# Tuning a minibinder against a phenylacetic acid degradation protein

The target, a phenylacetic acid degradation protein from Sphingomonadales: MRDQMADKIDLATFNFGQRGHTDELGLRFVAQGDDWAELAFDYDPKLAMNSDIGILASGPIISLIDTVSGAAIIARNNRFRPMATLDLRIDYMRAATPGRSINARATCYRVARNIAFVRCEAHDGDPDDPVASAMASFFFTAD

The 64-residue starting binder: MRISIRILFVIRGGRRYRDVRVTFEDGSFVRFEIDLDEESITLLKSSSKYEEYYKFLYYYVLRN

A model of the two together, with the target as the first chain:
């Protein structure tokens, strides 16, 4: 059987930094699937300068998680719909290791009416040892 | 350090807010609100010696 879907939306061409914050992070596309996406950002001492202890700040990881979660929803819908984060819960299990890139993969596992549900994990090199785990919901603000 | 963060999107009086609660490993917390239209942050409540931690987060949470 052959998949005759319209061309799969190419998230690599998306401008995830529409408000400028992801441009400052240097978010880069890593991969996508039918209902998931992966983005990353590289270590930058500026990102750690907001922490006196030199730990990669949780703020950049929040931005990564929120952005990649939206990307996963776009991948699942295979088209962009305007959306807003409704609820985002993040558990940080440990501090990220300074000097390492952060990767996050999000999966949109359900769409019910106008709400999409996503889970996400972020890691600093070993996907089996995540730095953070998140659950989120987004609502669509238009068609 | 283990922390948990919850971010809720809130519309109140036609203005957009993020209601943020940070819970630290010792069970203490910081709760703050970001006014997305005014681009300002208000500490709502804190039981934590890490009270100033929210200033570290507002840059990224505000700009989402």
């Amino acid at each position: 059987m052959r998949d005759q879907m319209a061309d799969k939306i190419d998230l690599a061409t998306f401008n995830f930094g529409q408000r400028g914050h992801t441009d400052e992070l240097g978010l880069r596309f890593v991969a996508q699937g039918d209902d998931w996406a992966e983005l990353a950002f590289d270590y930058d001492p500026k990102l750690a300068m907001n922490s006196d202890i030199g730990i990669l700040a949780s703020g950049p990881i929040i931005s990564l998680i929120d952005t990649v979660s939206g990307a996963a929803i776009i991948a699942r819908n295979n088209r962009f719909r305007p959306m807003a984060t409704l609820d985002l819960r993040i558990d940080y299990m440990r501090a990220a290791t300074p000097g390492r890139s952060i990767n996050a993969r999000a999966t949109c596992y359900r769409v019910a009416r106008n709400i999409a549900f996503v889970r996400c994990e972020a890691h600093d090199g070993d996907p089996d040892d995540p730095v953070a785990s998140a659950m989120a919901s987004f609502f669509f603000t238009a068609d | 350090m283990r922390i948990s963060i919850r971010i809720l999107f809130v519309i109140r009086g036609g203005r957009r807010y993020r209601d943020v609660r940070v819970t630290f490993e010792d069970g203490s917390f910081v709760r703050f609100e970001i006014d997305l239209d005014e681009e300002s942050i208000t500490l709502l409540k804190s039981s934590s010696k890490y009270e100033e931690y929210y200033k570290f987060l507002y840059y990224y949470v505000l700009r989402n």

The site combined a target strand, T85 to Y92, with a neighboring helix, S58 to D66, and nearby loops. The binder's first strand paired with the target strand, while its helix lay against the target helix. All structures and binding effects here were predicted from modelled interfaces, not measured.

## Design 1

Y to W at position 53, in the binder's helix, was disfavored by the calculation. The tyrosine had hydrogen-bonded to target S58, whereas tryptophan rested against target I55 and the binder shifted. The missing hydroxyl and added bulk may both have mattered. The starting binder remained the best design so far.

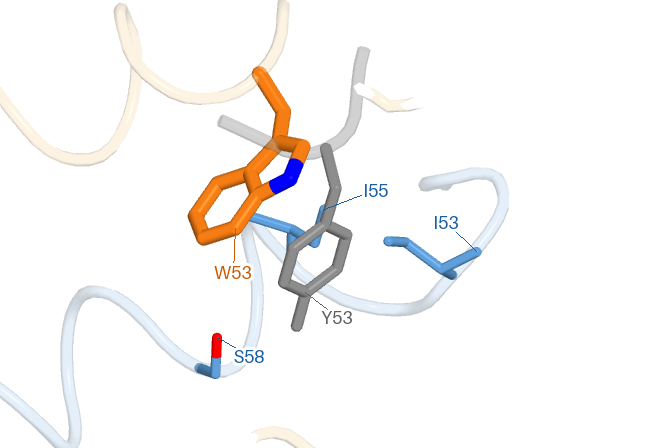
Y to W at position 53 near target I53, I55 and S58, with the old side chain gray, the new one orange and the target blue. In every panel, a dashed line is a polar contact in that particular model; only those that persist from model to model count as bonds in the text.

## Design 2

F to R at helix position 56 was predicted to be neutral and was not kept. Neither side chain made steady contact with the target, so there was apparently little to lose.

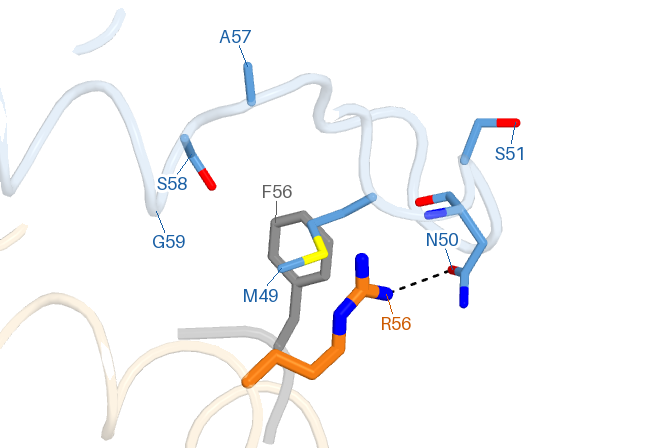
F to R at position 56, with target N50, S51 and S58.

## Design 3

Predicted affinity fell with S to D at position 4, in the first strand. Serine had hydrogen-bonded to target D91. In a shifted pose, aspartate formed a salt bridge with target R89 but sat near the like-charged D87, and binder I3 lost its backbone bond to target Y92. The charge probably disturbed the strand pairing.

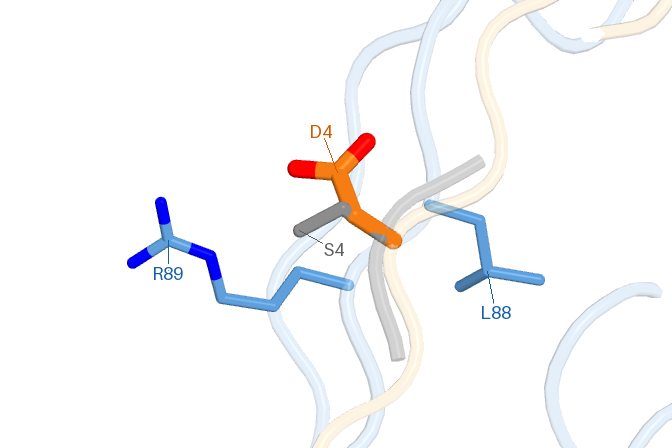
S to D at position 4 near target L88 and R89, with the old binder overlaid on the new pose.

## Design 4

Three mutations, I to L at position 7, F to W at 9 and R to K at 63, were together predicted to be deleterious. Position 7's backbone bond moved from target L88 to L86, suggesting a slipped strand. W9 only grazed target A84 and T141, giving up phenylalanine's contacts with L86 and F139. Lysine, like arginine, touched target H21. No single mutation could be blamed.

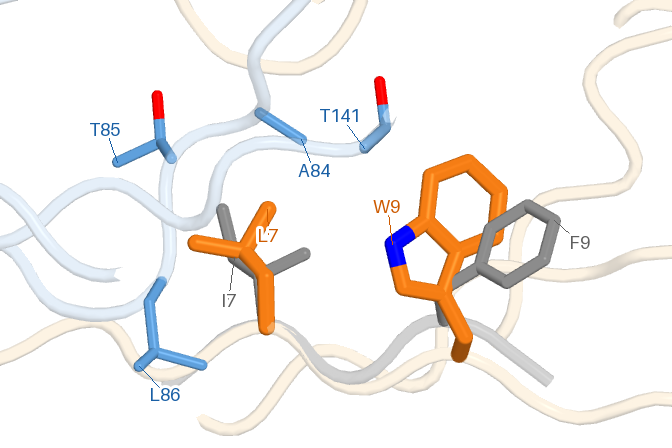
I to L at position 7 and F to W at 9 near target A84, T85 and L86, with the old binder overlaid on the new pose.

## Design 5

The calculation strongly disfavored I to R at position 7. Isoleucine had nestled against target L88, with their backbones hydrogen-bonded. Arginine gave no reliable binding pose, plausibly because a long, charged side chain could not fit this hydrophobic spot.

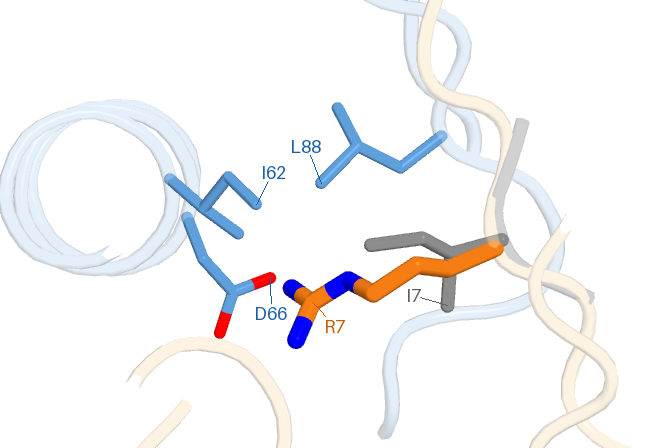
I to R at position 7, overlaid on the earlier pose, with target I62, D66 and L88.

## Design 6

With R to Y at position 2, R to E at 6 and F to W at 9, predicted affinity fell. Position 2 traded contact with target M93 for a hydrogen bond to D91, and position 6 switched its salt bridge from target D87 to R89. W9 retained target L86 and F139, while binder V61 lost target I62. These contacts did not reveal the cause.

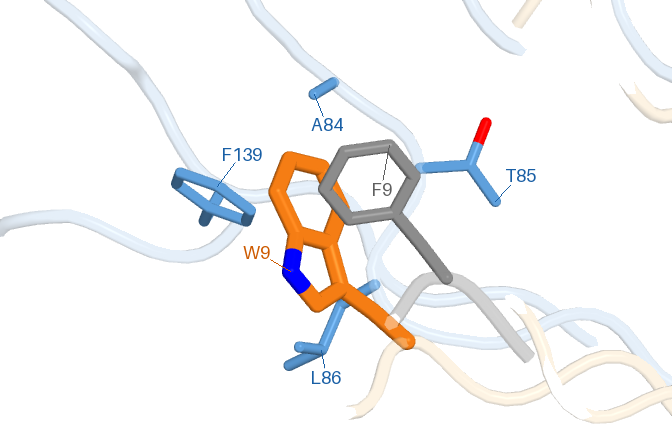
F to W at position 9, with target A84, L86 and F139.

## Design 7

F to E at position 56 of the starting binder was favored by the calculation. Glutamate reached target S51, providing a steady contact that both phenylalanine and arginine had lacked. It may have suited this polar loop better. This became the best design so far.

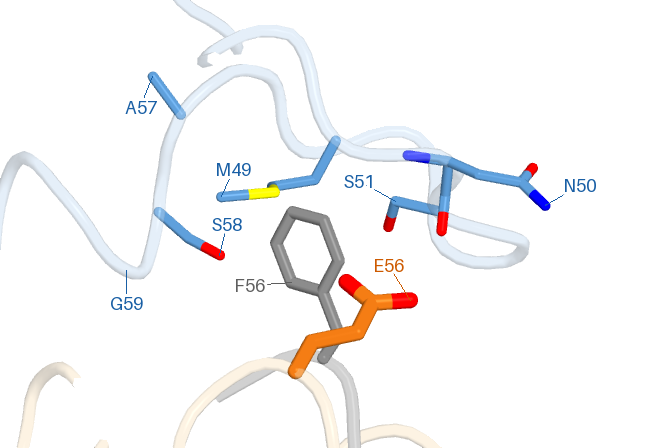
F to E at position 56, with target M49, N50 and S51.

## Design 8

S to T at position 4 left predicted affinity about level. Threonine preserved the hydrogen bond to target D91 and also leaned against R89. Unlike aspartate, it supplied an uncharged hydroxyl, which probably explained the tolerance. Design 7 remained the best design so far.

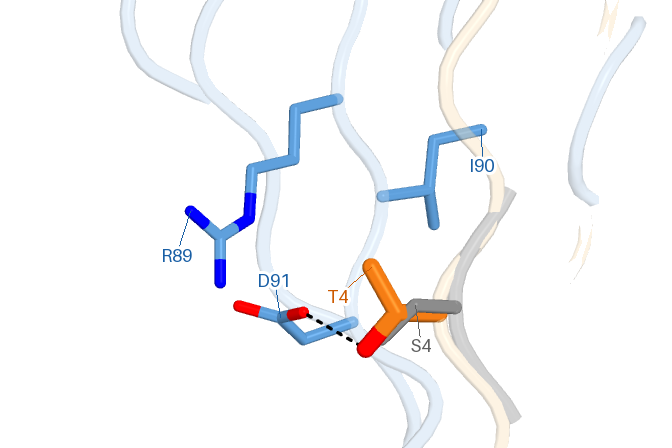
S to T at position 4, with target R89, I90 and D91.

## Design 9

The combination of S to T at position 4, E to D at 52 and R to H at 63 was predicted to be beneficial. T4 behaved as before, and neither acid at helix position 52 steadily touched the target. H63 settled against target H21, which arginine had only brushed in design 7. That contact may have helped, but it was not tested alone. All three mutations were carried forward.

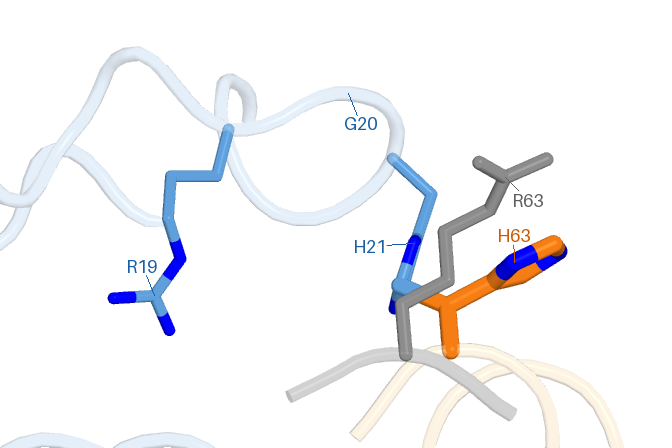
R to H at position 63, with target R19, G20 and H21.

## Design 10

Predicted affinity fell sharply with Y to T at helix position 60. The ring had covered target M49, G59 and P60, whereas threonine reached only I62. Binder Y53 also lost its bond to target S58. A small side chain seemed unable to fill this space.

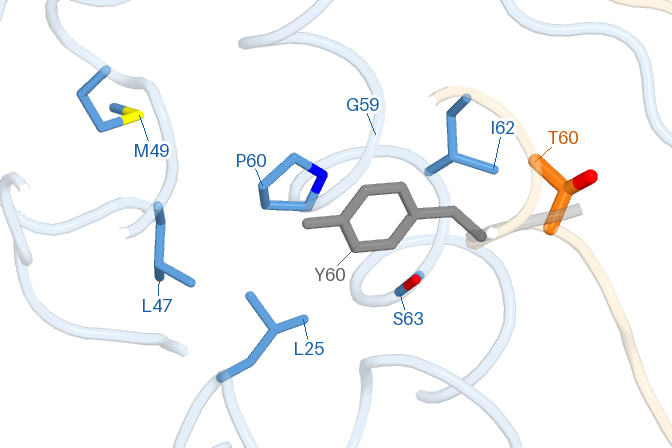
Y to T at position 60, with target M49, G59, P60 and I62.

## Design 11

I to R at position 3, in the first strand, was predicted to be strongly deleterious. Arginine kept the contacts with target Y92 and hydrogen-bonded to S58, but gave up isoleucine's contacts with target I53 and I55. A polar bond apparently could not replace that hydrophobic packing.

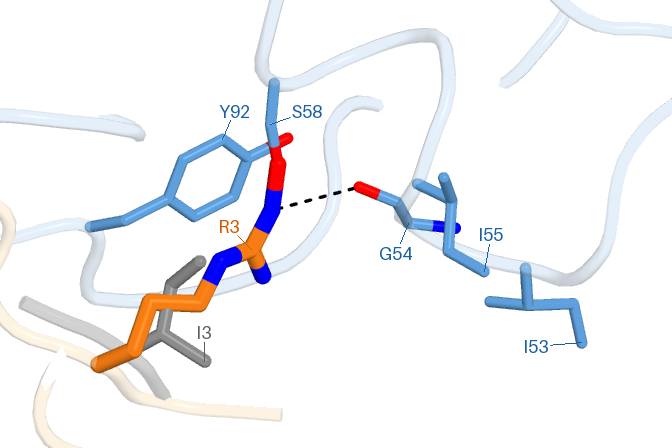
I to R at position 3, with target I53, I55, S58 and Y92.

## Design 12

F to Q at position 24, in the binder's second strand, was heavily disfavored by the calculation. Phenylalanine had lain against target I53, while glutamine hydrogen-bonded to that residue's backbone. Binder Y53 also lost its bond to target S58. The ring may have both covered the target loop and supported the binder's fold.

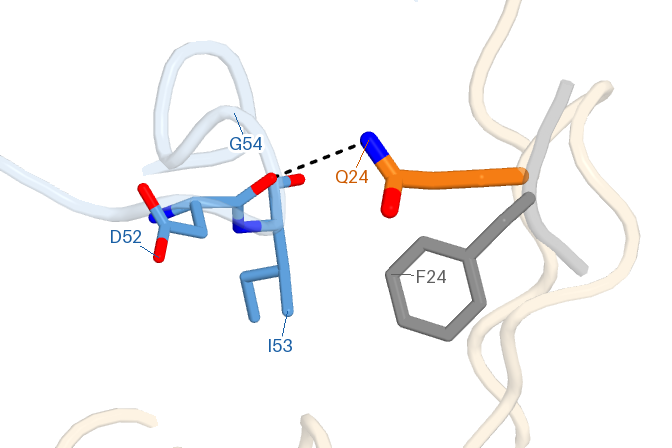
F to Q at position 24, with target D52, I53 and G54.

## Design 13

The calculation was indifferent to N to E at position 64, the binder's C-terminus. Asparagine had hydrogen-bonded to target H21 and S63 and touched D66, while glutamate merely skimmed target A84. Those polar contacts seemed to be worth little. The mutation was not kept.

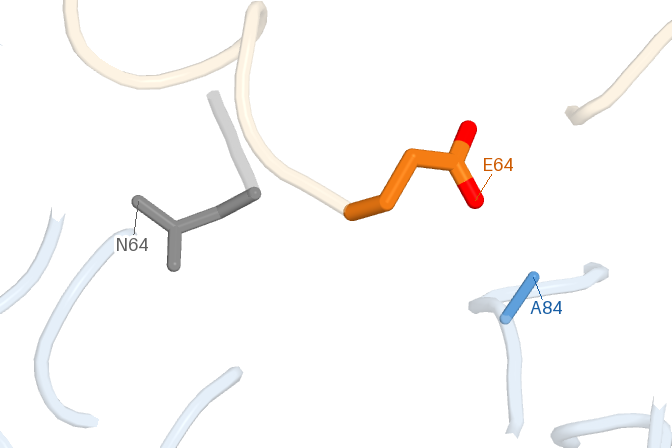
N to E at position 64 near target A84, with the old binder overlaid on the new pose.

## Design 14

I to V at position 5, in the first strand, was predicted to be neutral. The shorter valine lost target I62 but retained Y92 and the backbone bond to I90, which apparently sufficed. Design 9 remained the best design so far.

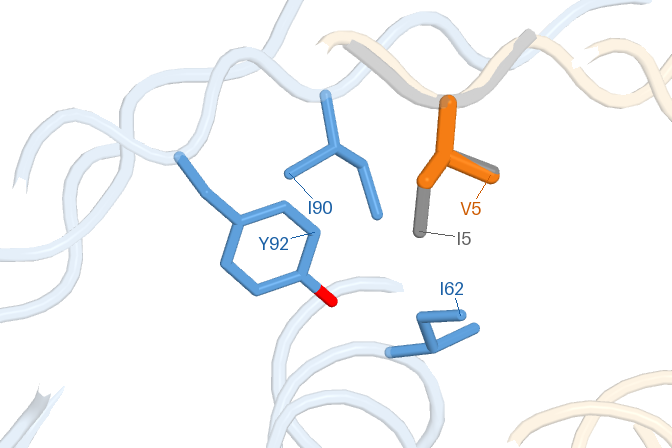
I to V at position 5, with target I62, I90 and Y92.

## Design 15

E to P at position 56 lowered predicted affinity. The contact with target S51 disappeared, as did that between binder Y59 and target H21. Proline lacks a backbone NH and may also have distorted the helix.

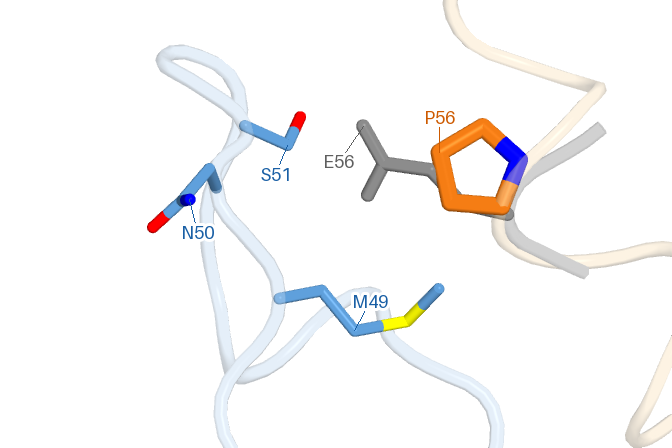
E to P at position 56, with target M49, N50 and S51.

## Design 16

Predicted affinity rose with L to R at position 8, in the first strand. Leucine had rested on target D87. Arginine hardly touched target L86 or D87, though binder R6 gained packing against D87. Longer-range attraction to that acid was possible, but the contacts did not clearly explain the result. This became the best design so far.

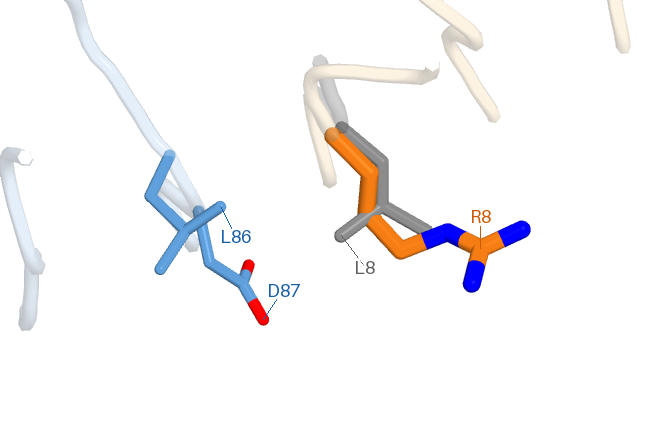
L to R at position 8, with target L86 and D87.

## Design 17

I to R at position 3, now added to design 16, was strongly disfavored by the calculation. Arginine again bonded to target S58 and kept Y92, but lost I55. The repeat supported a need for hydrophobic packing here.

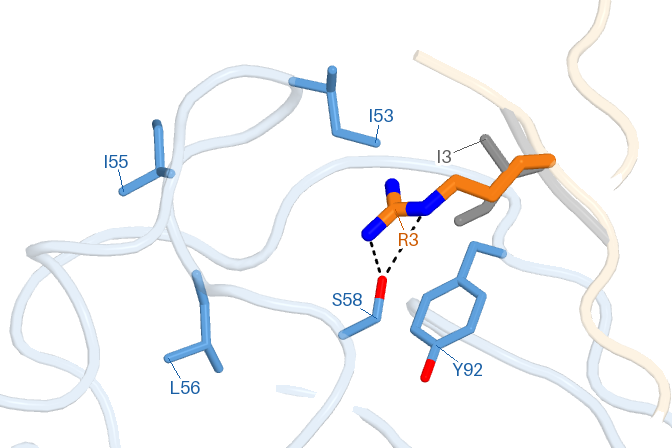
I to R at position 3, with target I55, S58 and Y92.

## Design 18

N to L at position 64 was predicted to be beneficial and was kept. Leucine gave up the hydrogen bond to target S63, stayed against D66 and reached I62. Since glutamate had shed the polar contacts with no net effect, the new hydrophobic contact was the likely source of the gain.

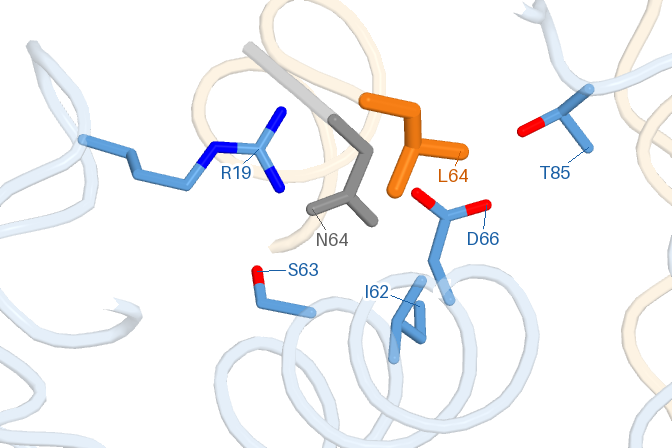
N to L at position 64, with target I62, S63 and D66.

## The final design

Design 18 was the best overall, with predicted affinity far above the start and a confidently modelled interface. It carried the mutations that gave T4, R8, D52, E56, H63 and L64.

Its sequence: MRITIRIRFVIRGGRRYRDVRVTFEDGSFVRFEIDLDEESITLLKSSSKYEDYYKELYYYVLHL

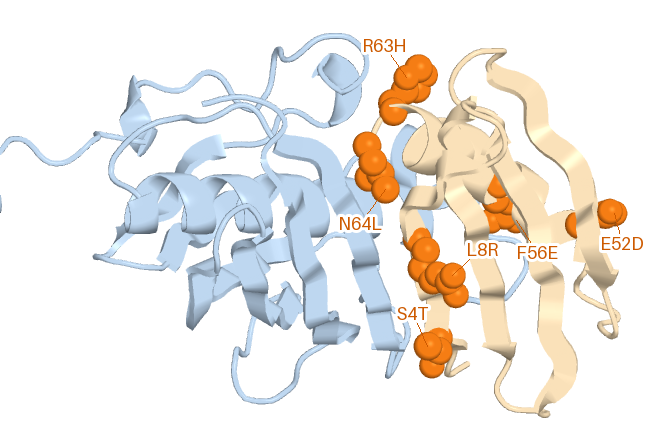
The final complex, with the target pale blue, the binder pale orange and the mutated side chains as orange spheres.

## What the target wants from a binder

The predictions favored a strand paired with target L86 to Y92 through binder positions 3, 5, 7 and 9, all hydrophobic. Position 5 accepted isoleucine or valine. Position 4 suited a small hydroxyl side chain facing target D91, and position 8 preferred arginine to leucine near target D87.

Beyond that strand, they favored binder F24 against target I53, binder Y53 bonded to target S58, and binder Y60 over target G59 and P60. Glutamate suited binder position 56 beside target S51, and leucine suited position 64 beside target I62. Binder D52 and H63 were supported only in combination.

The predictions argued against arginine at binder position 3 or 7, aspartate at 4, tryptophan at 53, proline at 56, and smaller polar replacements for the rings at 24 and 60. At positions 3 and 24, a new hydrogen bond did not make up for lost hydrophobic contact.